# Design review of a minibinder against chalcone isomerase

The target is chalcone isomerase from Polaromonas eurypsychrophila, or possibly one domain of it. The site combines hydrophobic side chains from helices and strands with several charged residues and adjoining loops. The 63-residue binder engages it mainly through two helices.

Target sequence: MAAKPLEISGVQVDDPVSLHGATLQLIGAGIRFKTVFKVYVAALYADQKAVTPEGIYAVPGPKRLAITLLRDIDSDEIAKTFAKAINGPAFKGEAARLIPELSKIERTFEGTRKLLAGETMTIDWVPGTGTVITVKGQAQGAPFNDVEVFNVLLGIWIGPSAADWKLRDALLGKMP

Starting binder: EEEEEEEEEEFIQLQRQMKEFLKFFMRLKKKNPGLSPDSANNLLYLLFFAVLLNSFIFDDDDQ

Computed backbone of the complex, before any changes:
Amino acid sequence: MAAKPLEISGVQVDDPVSLHGATLQLIGAGIRFKTVFKVYVAALYADQKAVTPEGIYAVPGPKRLAITLLRDIDSDEIAKTFAKAINGPAFKGEAARLIPELSKIERTFEGTRKLLAGETMTIDWVPGTGTVITVKGQAQGAPFNDVEVFNVLLGIWIGPSAADWKLRDALLGKMP
Amino acid sequence: EEEEEEEEEEFIQLQRQMKEFLKFFMRLKKKNPGLSPDSANNLLYLLFFAVLLNSFIFDDDDQ
Repeated sequence: MAAKPLEISGVQVDDPVSLHGATLQLIGAGIRFKTVFKVYVAALYADQKAVTPEGIYAVPGPKRLAITLLRDIDSDEIAKTFAKAINGPAFKGEAARLIPELSKIERTFEGTRKLLAGETMTIDWVPGTGTVITVKGQAQGAPFNDVEVFNVLLGIWIGPSAADWKLRDALLGKMP
Repeated sequence: EEEEEEEEEEFIQLQRQMKEFLKFFMRLKKKNPGLSPDSANNLLYLLFFAVLLNSFIFDDDDQ
């Protein structure tokens, strides 16, 4: 029997998906809320399911976290928040060593155009190639061939410090 | 009314996460000495973009 397409808040959530010739299963998907606002739909893909972050990190083969925006995101607000964070007292010692790098990053945020509802982002782990981040289907720089980078990125959503525990559980395939 | 303290705590937590990314980034550069400055800076930008996207996506406006 063919399964019905999964749709969350108007976003098609495919299962399975193809990544560089490999077939990945949908592990789970959910909505990122900020207060009452729906911000994006996220979907996690891997070769096999696991119910813990460590279990997902241990799954061999390629992985994908796919994000589809549900609202416009003002890049100027991101840039202002970044600037405020790096100029605070918590960054005094470490930030001083990296002021040129942080200043360049701040200018990059200021130059980033608005992100629109419906636009997609992916964070992929591709064995042999590395971590690939894509926005609107365009790779953001060169791949980084260190799985620890991918796992640190993925931990923003499914790790112990994840901002939205309900989304974390949904991504891990627990009760959506 | 303790809204200012709650916003300050969220912001302090964001700063702590960003500092942990800086520590991770410095370890990663030692592990990968051939990493070009432009590639390293782009990676750090993407790490910050990801955490900021998930933490403070819009203004404090509750309307």

All structures here are predicted, and every verdict on binding is computed from them rather than measured. Each trial makes substitutions in the incumbent, the best binder so far.

## 1. M26E

Introduced into the starting design, M26E produces no net change in predicted binding. M26, in binder helix 1, has no consistent partner, and the glutamate only grazes target R97 and L98. Binder K19 also loses contact with target A90. Position 26 appears peripheral enough to accept a charge, but the substitution is not kept.

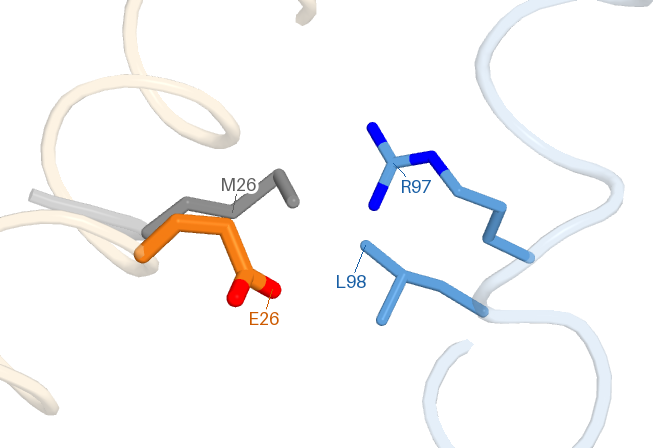
M26E beside target R97 and L98, with the old side chain gray, the new one orange and target residues blue. Throughout, dashed lines are the polar contacts of just the one model drawn; the text counts only contacts that most of the models share.

## 2. N54L

With N54L, predicted binding suffers. In helix 2, N54 hydrogen-bonds to target Y40 and the I156 backbone, while its own backbone bonds to R32. Leucine instead makes backbone bonds to target Y40 and W157 and lies against I67, M121 and W157. Binder A50 loses its contact with W157, suggesting that the branched side chain fits only by shifting its surroundings. The incumbent stands.

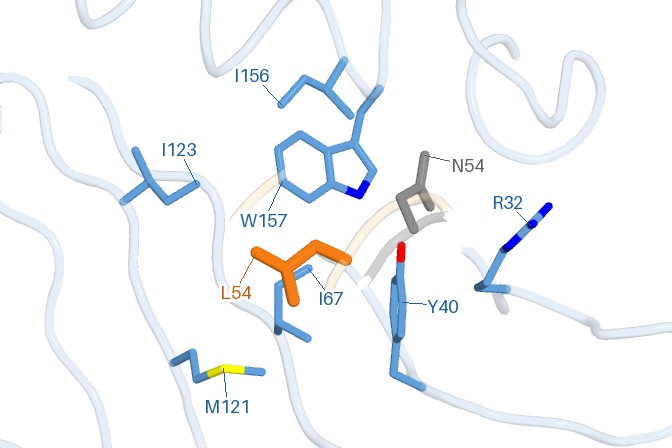
N54L among target R32, Y40, I67, M121, I156 and W157.

## 3. F58E

The modelled interface after F58E is plausibly as stable as before. F58, in the binder's tail, only brushes target E77, and glutamate puts a like charge near that residue. A flexible tail may be able to absorb the repulsion. F58 stays.

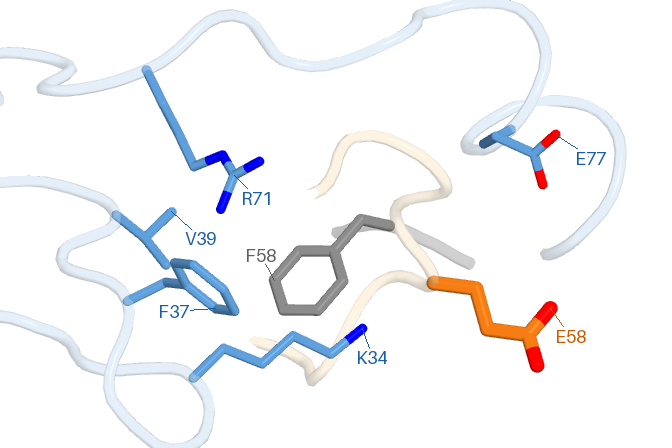
F58E with target K34, F37, V39, R71 and E77.

## 4. M18H, L35Q and F49L

Applied to the incumbent, M18H, L35Q and F49L strongly disfavor predicted binding. Beforehand, M18 in helix 1 rests on target F82, A85 and F91, loop residue L35 covers target F144, and F49 in helix 2 meets target F109, L115 and M121. The variant cannot be placed reliably, so its contacts are unknown. Making two hydrophobic residues polar while shrinking a third plausibly undermines all three patches. None is kept.

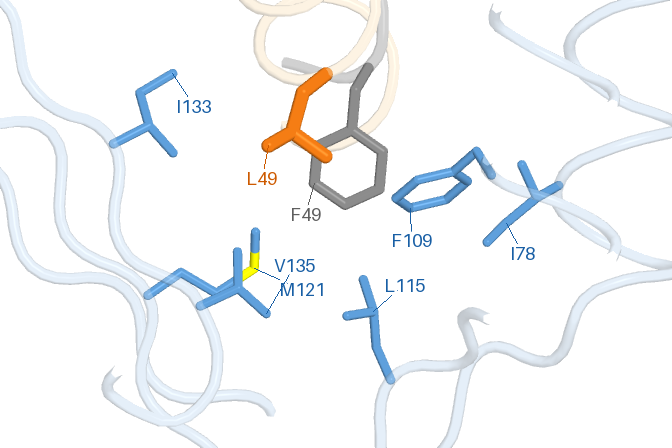
F49L with target I78, F109, L115, M121, I133 and V135.

## 5. E10D

Under E10D, computed binding is unaffected. E10 in helix 1 scarcely reaches target K34, whereas aspartate forms a salt bridge with it. Binder F58 gains target R71, and binder K19 loses target A90. The new bridge brings no evident benefit, perhaps because water competes for both charges. The incumbent is unchanged.

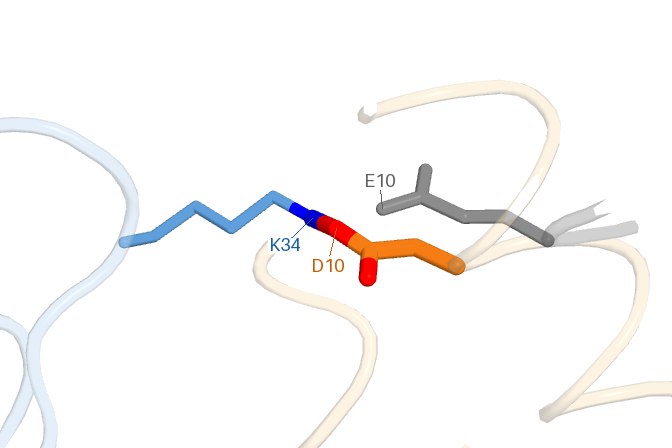
E10D beside target K34.

## 6. Q15M, F24L and N41F

The variant with Q15M, F24L and N41F is predicted to bind more weakly than the incumbent. In helix 1, M15 touches target A85 and A90 but lacks glutamine's hydrogen bond to the A85 backbone. L24 keeps target V152 while giving up E148 and V149. In helix 2, F41 meets target K104, I105 and T108, where asparagine meets E101 and I105.

Salt bridges from binder K31 and D38 to target E148 and K104 disappear, although binder D62 gains one with target R71. The cost cannot be assigned to any one substitution, and the set is dropped.

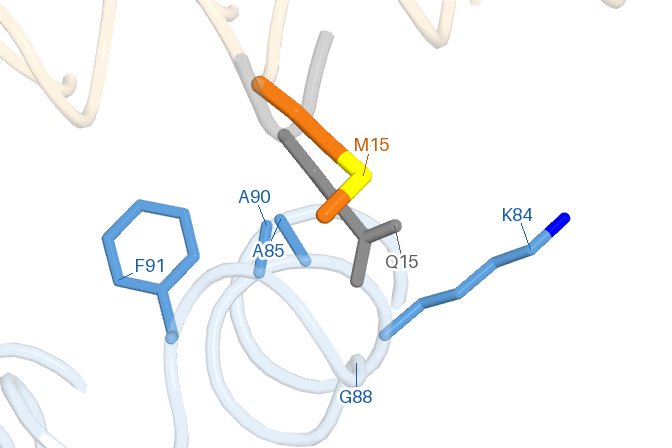
Q15M with target K84, A85, G88, A90 and F91.

## 7. L22I, L44W and V51Q

Introduced together, L22I, L44W and V51Q produce a loss in predicted binding. Each position keeps its target partners: F91 and L98 for residue 22 in helix 1, and I105 and I156 for residues 44 and 51 in helix 2. Binder N41 and Y45 both lose target I105, possibly crowded out by tryptophan, and glutamine brings a polar group to a hydrophobic contact. Either could contribute. The incumbent stands.

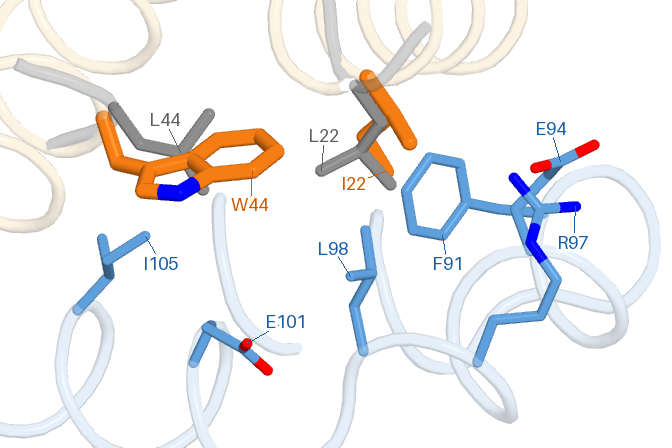
L22I and L44W with target F91, E94, L98, E101 and I105.

## 8. L35M, L52N and F56S

With L35M, L52N and F56S, modelled binding suffers. L52 in helix 2 nestles among target I78, T81, F82 and F109, of which asparagine retains only I78. In the binder's loops, M35 lets go of target F144, and residue 56 moves from target T81 to K34. Reduced hydrophobic contact is a likely cause, though the substitutions are not separated. All are discarded.

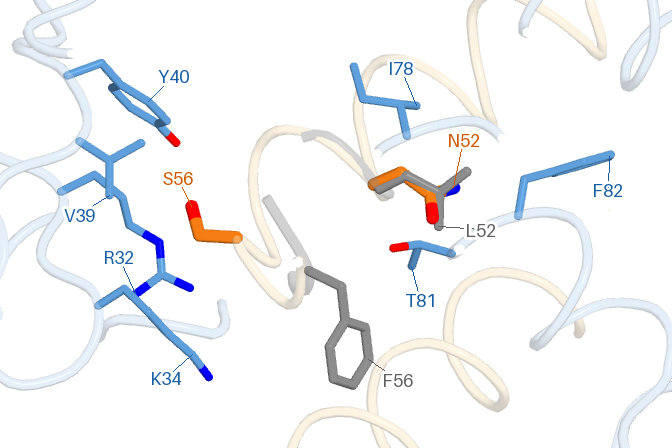
L52N and F56S with target K34, V39, I78, T81 and F82.

## 9. L28A, L35M and N54M

The predicted interface after L28A, L35M and N54M is plausibly less stable. Shortening L28 in helix 1 removes its contacts with target F144 and V149, and neighboring binder R27 loses its salt bridge to target E148. This time M35 holds F144. M54 keeps the backbone bond to target R32 and spreads across I156, W157, A163 and D164, but lacks asparagine's other hydrogen bonds. Both helices may contribute to the loss, and nothing is carried forward.

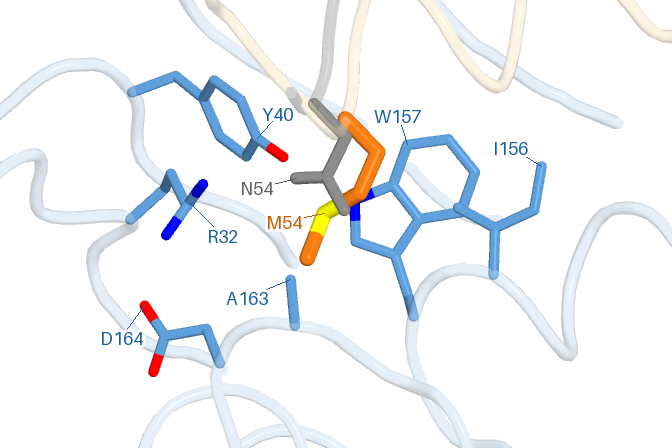
N54M among target R32, Y40, I156, W157, A163 and D164.

## 10. N54A

Applied to the incumbent, N54A favors predicted binding. Alanine gives up asparagine's interactions with target I156, sits against W157 and hydrogen-bonds through its backbone to both R32 and Y40. A small side chain plausibly lets the end of helix 2 settle against these strand residues without burying an amide.

Elsewhere, binder E10 gains a salt bridge to target K34, and binder Q15 shifts its hydrogen bond from the backbone of target A85 to that of A90. This variant becomes the incumbent.

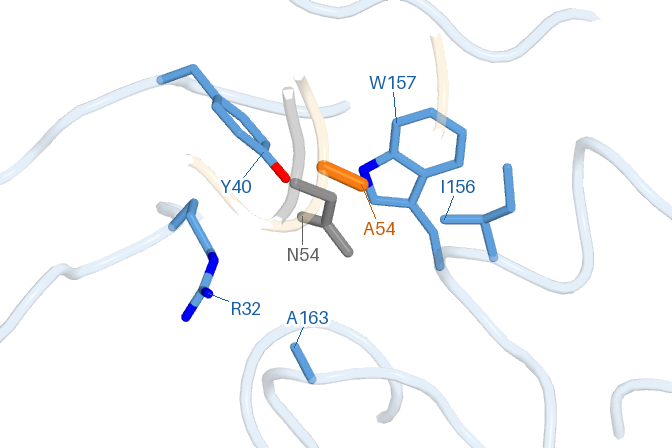
N54A among target R32, Y40, I156, W157 and A163.

## 11. Y45W

Under Y45W, computed binding is worse. Either ring, projecting from helix 2, lies on target I105, T108 and F109. With tryptophan, however, binder N41 loses target E101 and I105, and binder L46 loses target Q140. The larger ring seems to displace its neighbors without finding new partners. Y45 stays.

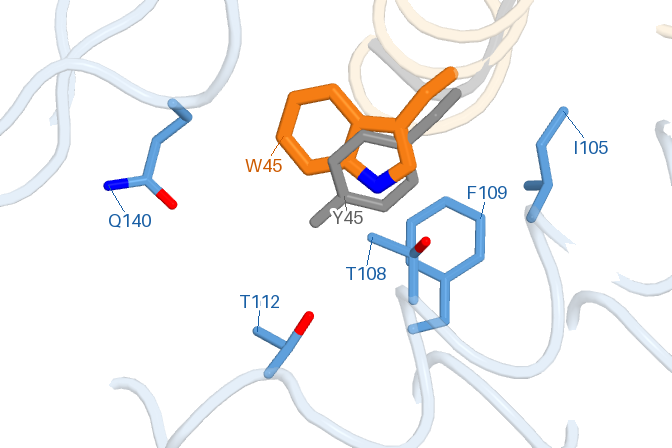
Y45W with target I105, T108, F109, T112 and Q140.

## 12. L44V, A54V and D59E

The variant with L44V, A54V and D59E is predicted to bind far more weakly than the incumbent. Beforehand, L44 contacts target I105, A54 engages target R32, Y40 and W157, and tail residue D59 skims target E77, T81 and K84. No dependable bound arrangement emerges afterward, so contacts cannot explain the result. Valine is a poorer helix former than leucine or alanine and may also crowd position 54. The set is rejected.

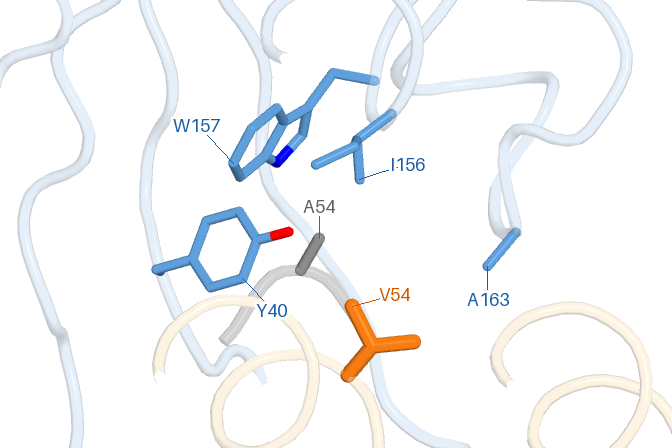
A54V, laid onto the earlier design's pose, with target Y40, I156, W157 and A163.

## 13. F21L, M26E and N32H

Introduced into the incumbent, F21L, M26E and N32H produce a gain in predicted binding. Binder N32, in the loop between the helices, has no stable partner, whereas histidine lies against target F144 and D146 and hydrogen-bonds to D146. Both helix 1 substitutions loosen contacts, L21 with target V152 and I156, and E26 with target L98. Binder Q17 gains a hydrogen bond to the target S161 backbone, while binder F48 loses target F109.

Histidine's flat, polar ring suits an aromatic residue beside an acid, which could explain the gain, but no variant isolates it. All three substitutions enter the incumbent.

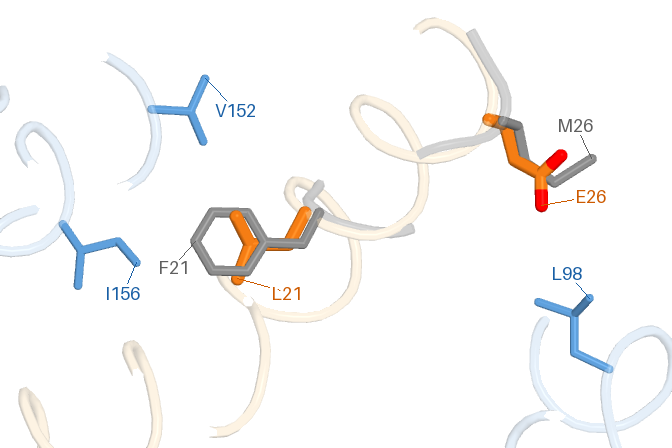
F21L and M26E with target L98, V152 and I156.

## 14. N41H

With N41H, predicted binding is unaffected. N41 in helix 2 now makes only glancing contact with target E101, K104 and I105. Histidine settles onto K104 and I105 and hydrogen-bonds to target T108, while binder Q15 and F48 pick up target F91 and F109, respectively. The contacts do not explain the lack of benefit. N41 stays.

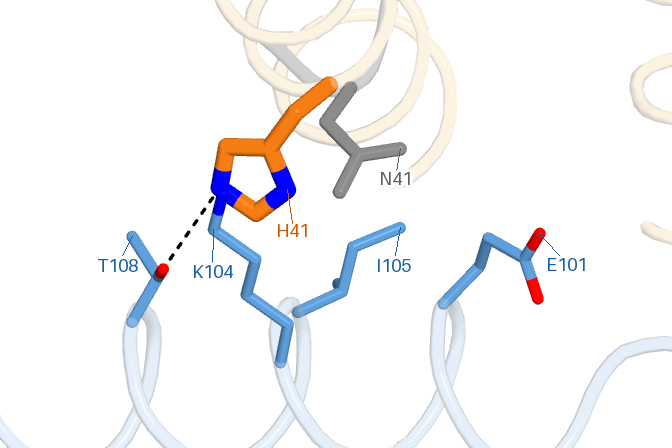
N41H with target E101, K104, I105 and T108.

## 15. N41L, F49W and A54I

The modelled interface after N41L, F49W and A54I is plausibly far less stable. All three lie in helix 2. L41 firms up contact with target E101, K104 and I105. W49 keeps target F109 but trades L115 and M121 for I78 and V135. I54 adds contact with target I156 and loses the backbone bond to Y40.

In helix 1, Q17, K19 and L28 lose target S161, F91 and F144, respectively, despite gains at binder L14 and Q15. The combined bulk may reseat the whole binder. The incumbent stands.

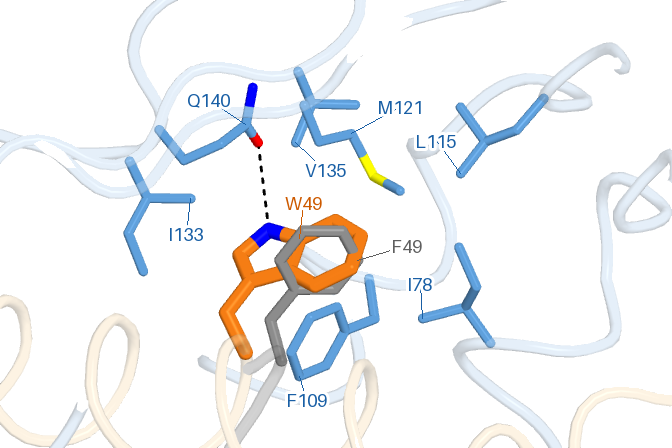
F49W among target I78, F109, L115, M121, I133 and V135.

## 16. Y45F

Applied to the incumbent, Y45F is predicted to be binding-neutral. Phenylalanine preserves the ring's contacts with target I105, T108 and F109 but cannot make tyrosine's hydrogen bond to T112. Binder Q15 also gains target F91. The ring appears to matter more than its hydroxyl. Y45 is retained.

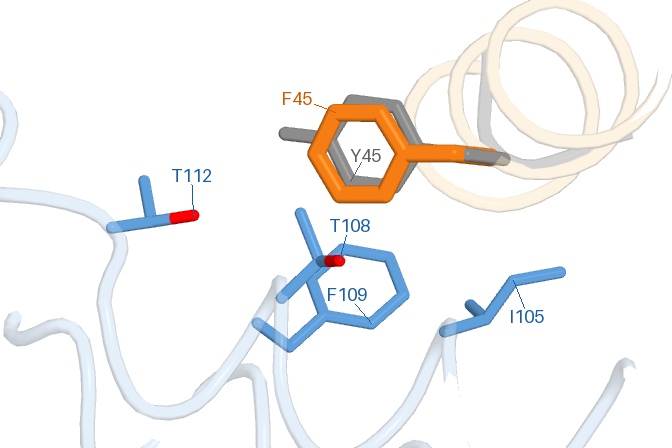
Y45F with target I105, T108, F109 and T112.

## 17. E10D

Under E10D, computed binding is unaffected, as in trial 5. The incumbent's E10 already forms a salt bridge with target K34, and the shorter aspartate preserves it. Either acid seems adequate, and E10 stays.

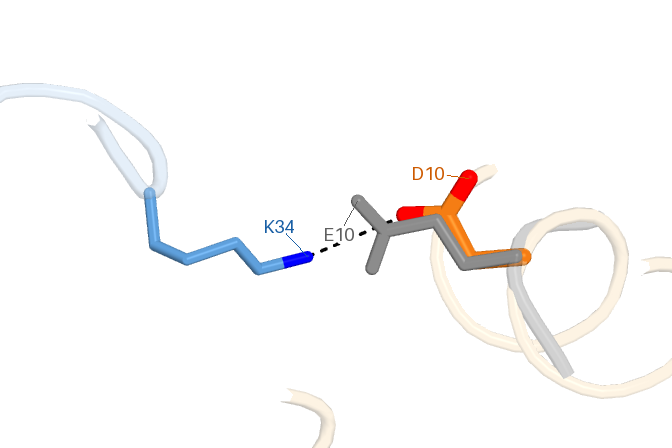
E10D next to target K34.

## The resulting design

The best design overall is the incumbent from trial 13, carrying F21L, M26E, N32H and N54A. Its interface is modelled with confidence, and its predicted binding is far better than that of the starting design.

Final binder: EEEEEEEEEEFIQLQRQMKELLKFFERLKKKHPGLSPDSANNLLYLLFFAVLLASFIFDDDDQ

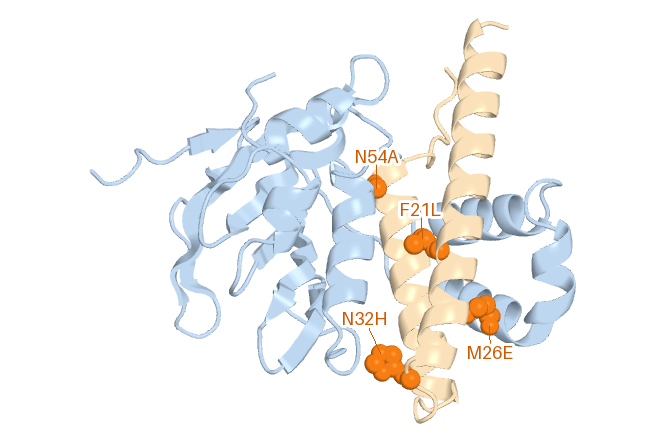
The final complex, with the target pale blue, the binder pale orange and side chains that differ from the start as orange spheres.

## What this target wants from a binder

The predictions favor a hydrophobic helix 2 with closely fitted side chains. Binder L44, Y45, F48, F49 and L52 cover the target surface formed by F82, I105, F109, L115 and M121. Position 45 accepts tyrosine or phenylalanine and does worse with tryptophan. At position 54, alanine is the best residue tried, with its backbone bonded to target R32 and Y40. Every variant with a larger hydrophobic residue there fares worse, although only leucine is tested alone.

On helix 1, the models favor keeping hydrophobic M18 and L22 near target F91, and F24 and L28 near target V149. Binder R27 and K31 complement the acidic patch at target D146 and E148, where H32 adds contact as part of a favorable set. Acids at binder positions 10 and 38 pair with target K34 and K104.

The predictions argue against polar residues at binder positions 18, 35, 51 and 52, smaller ones at 24 and 28, and resizing L44 or F49, though these cautions all rest on combined substitutions. Extra contacts at positions 10 and 41 bring no predicted gain by themselves, so preserving the fit of the hydrophobic core comes first.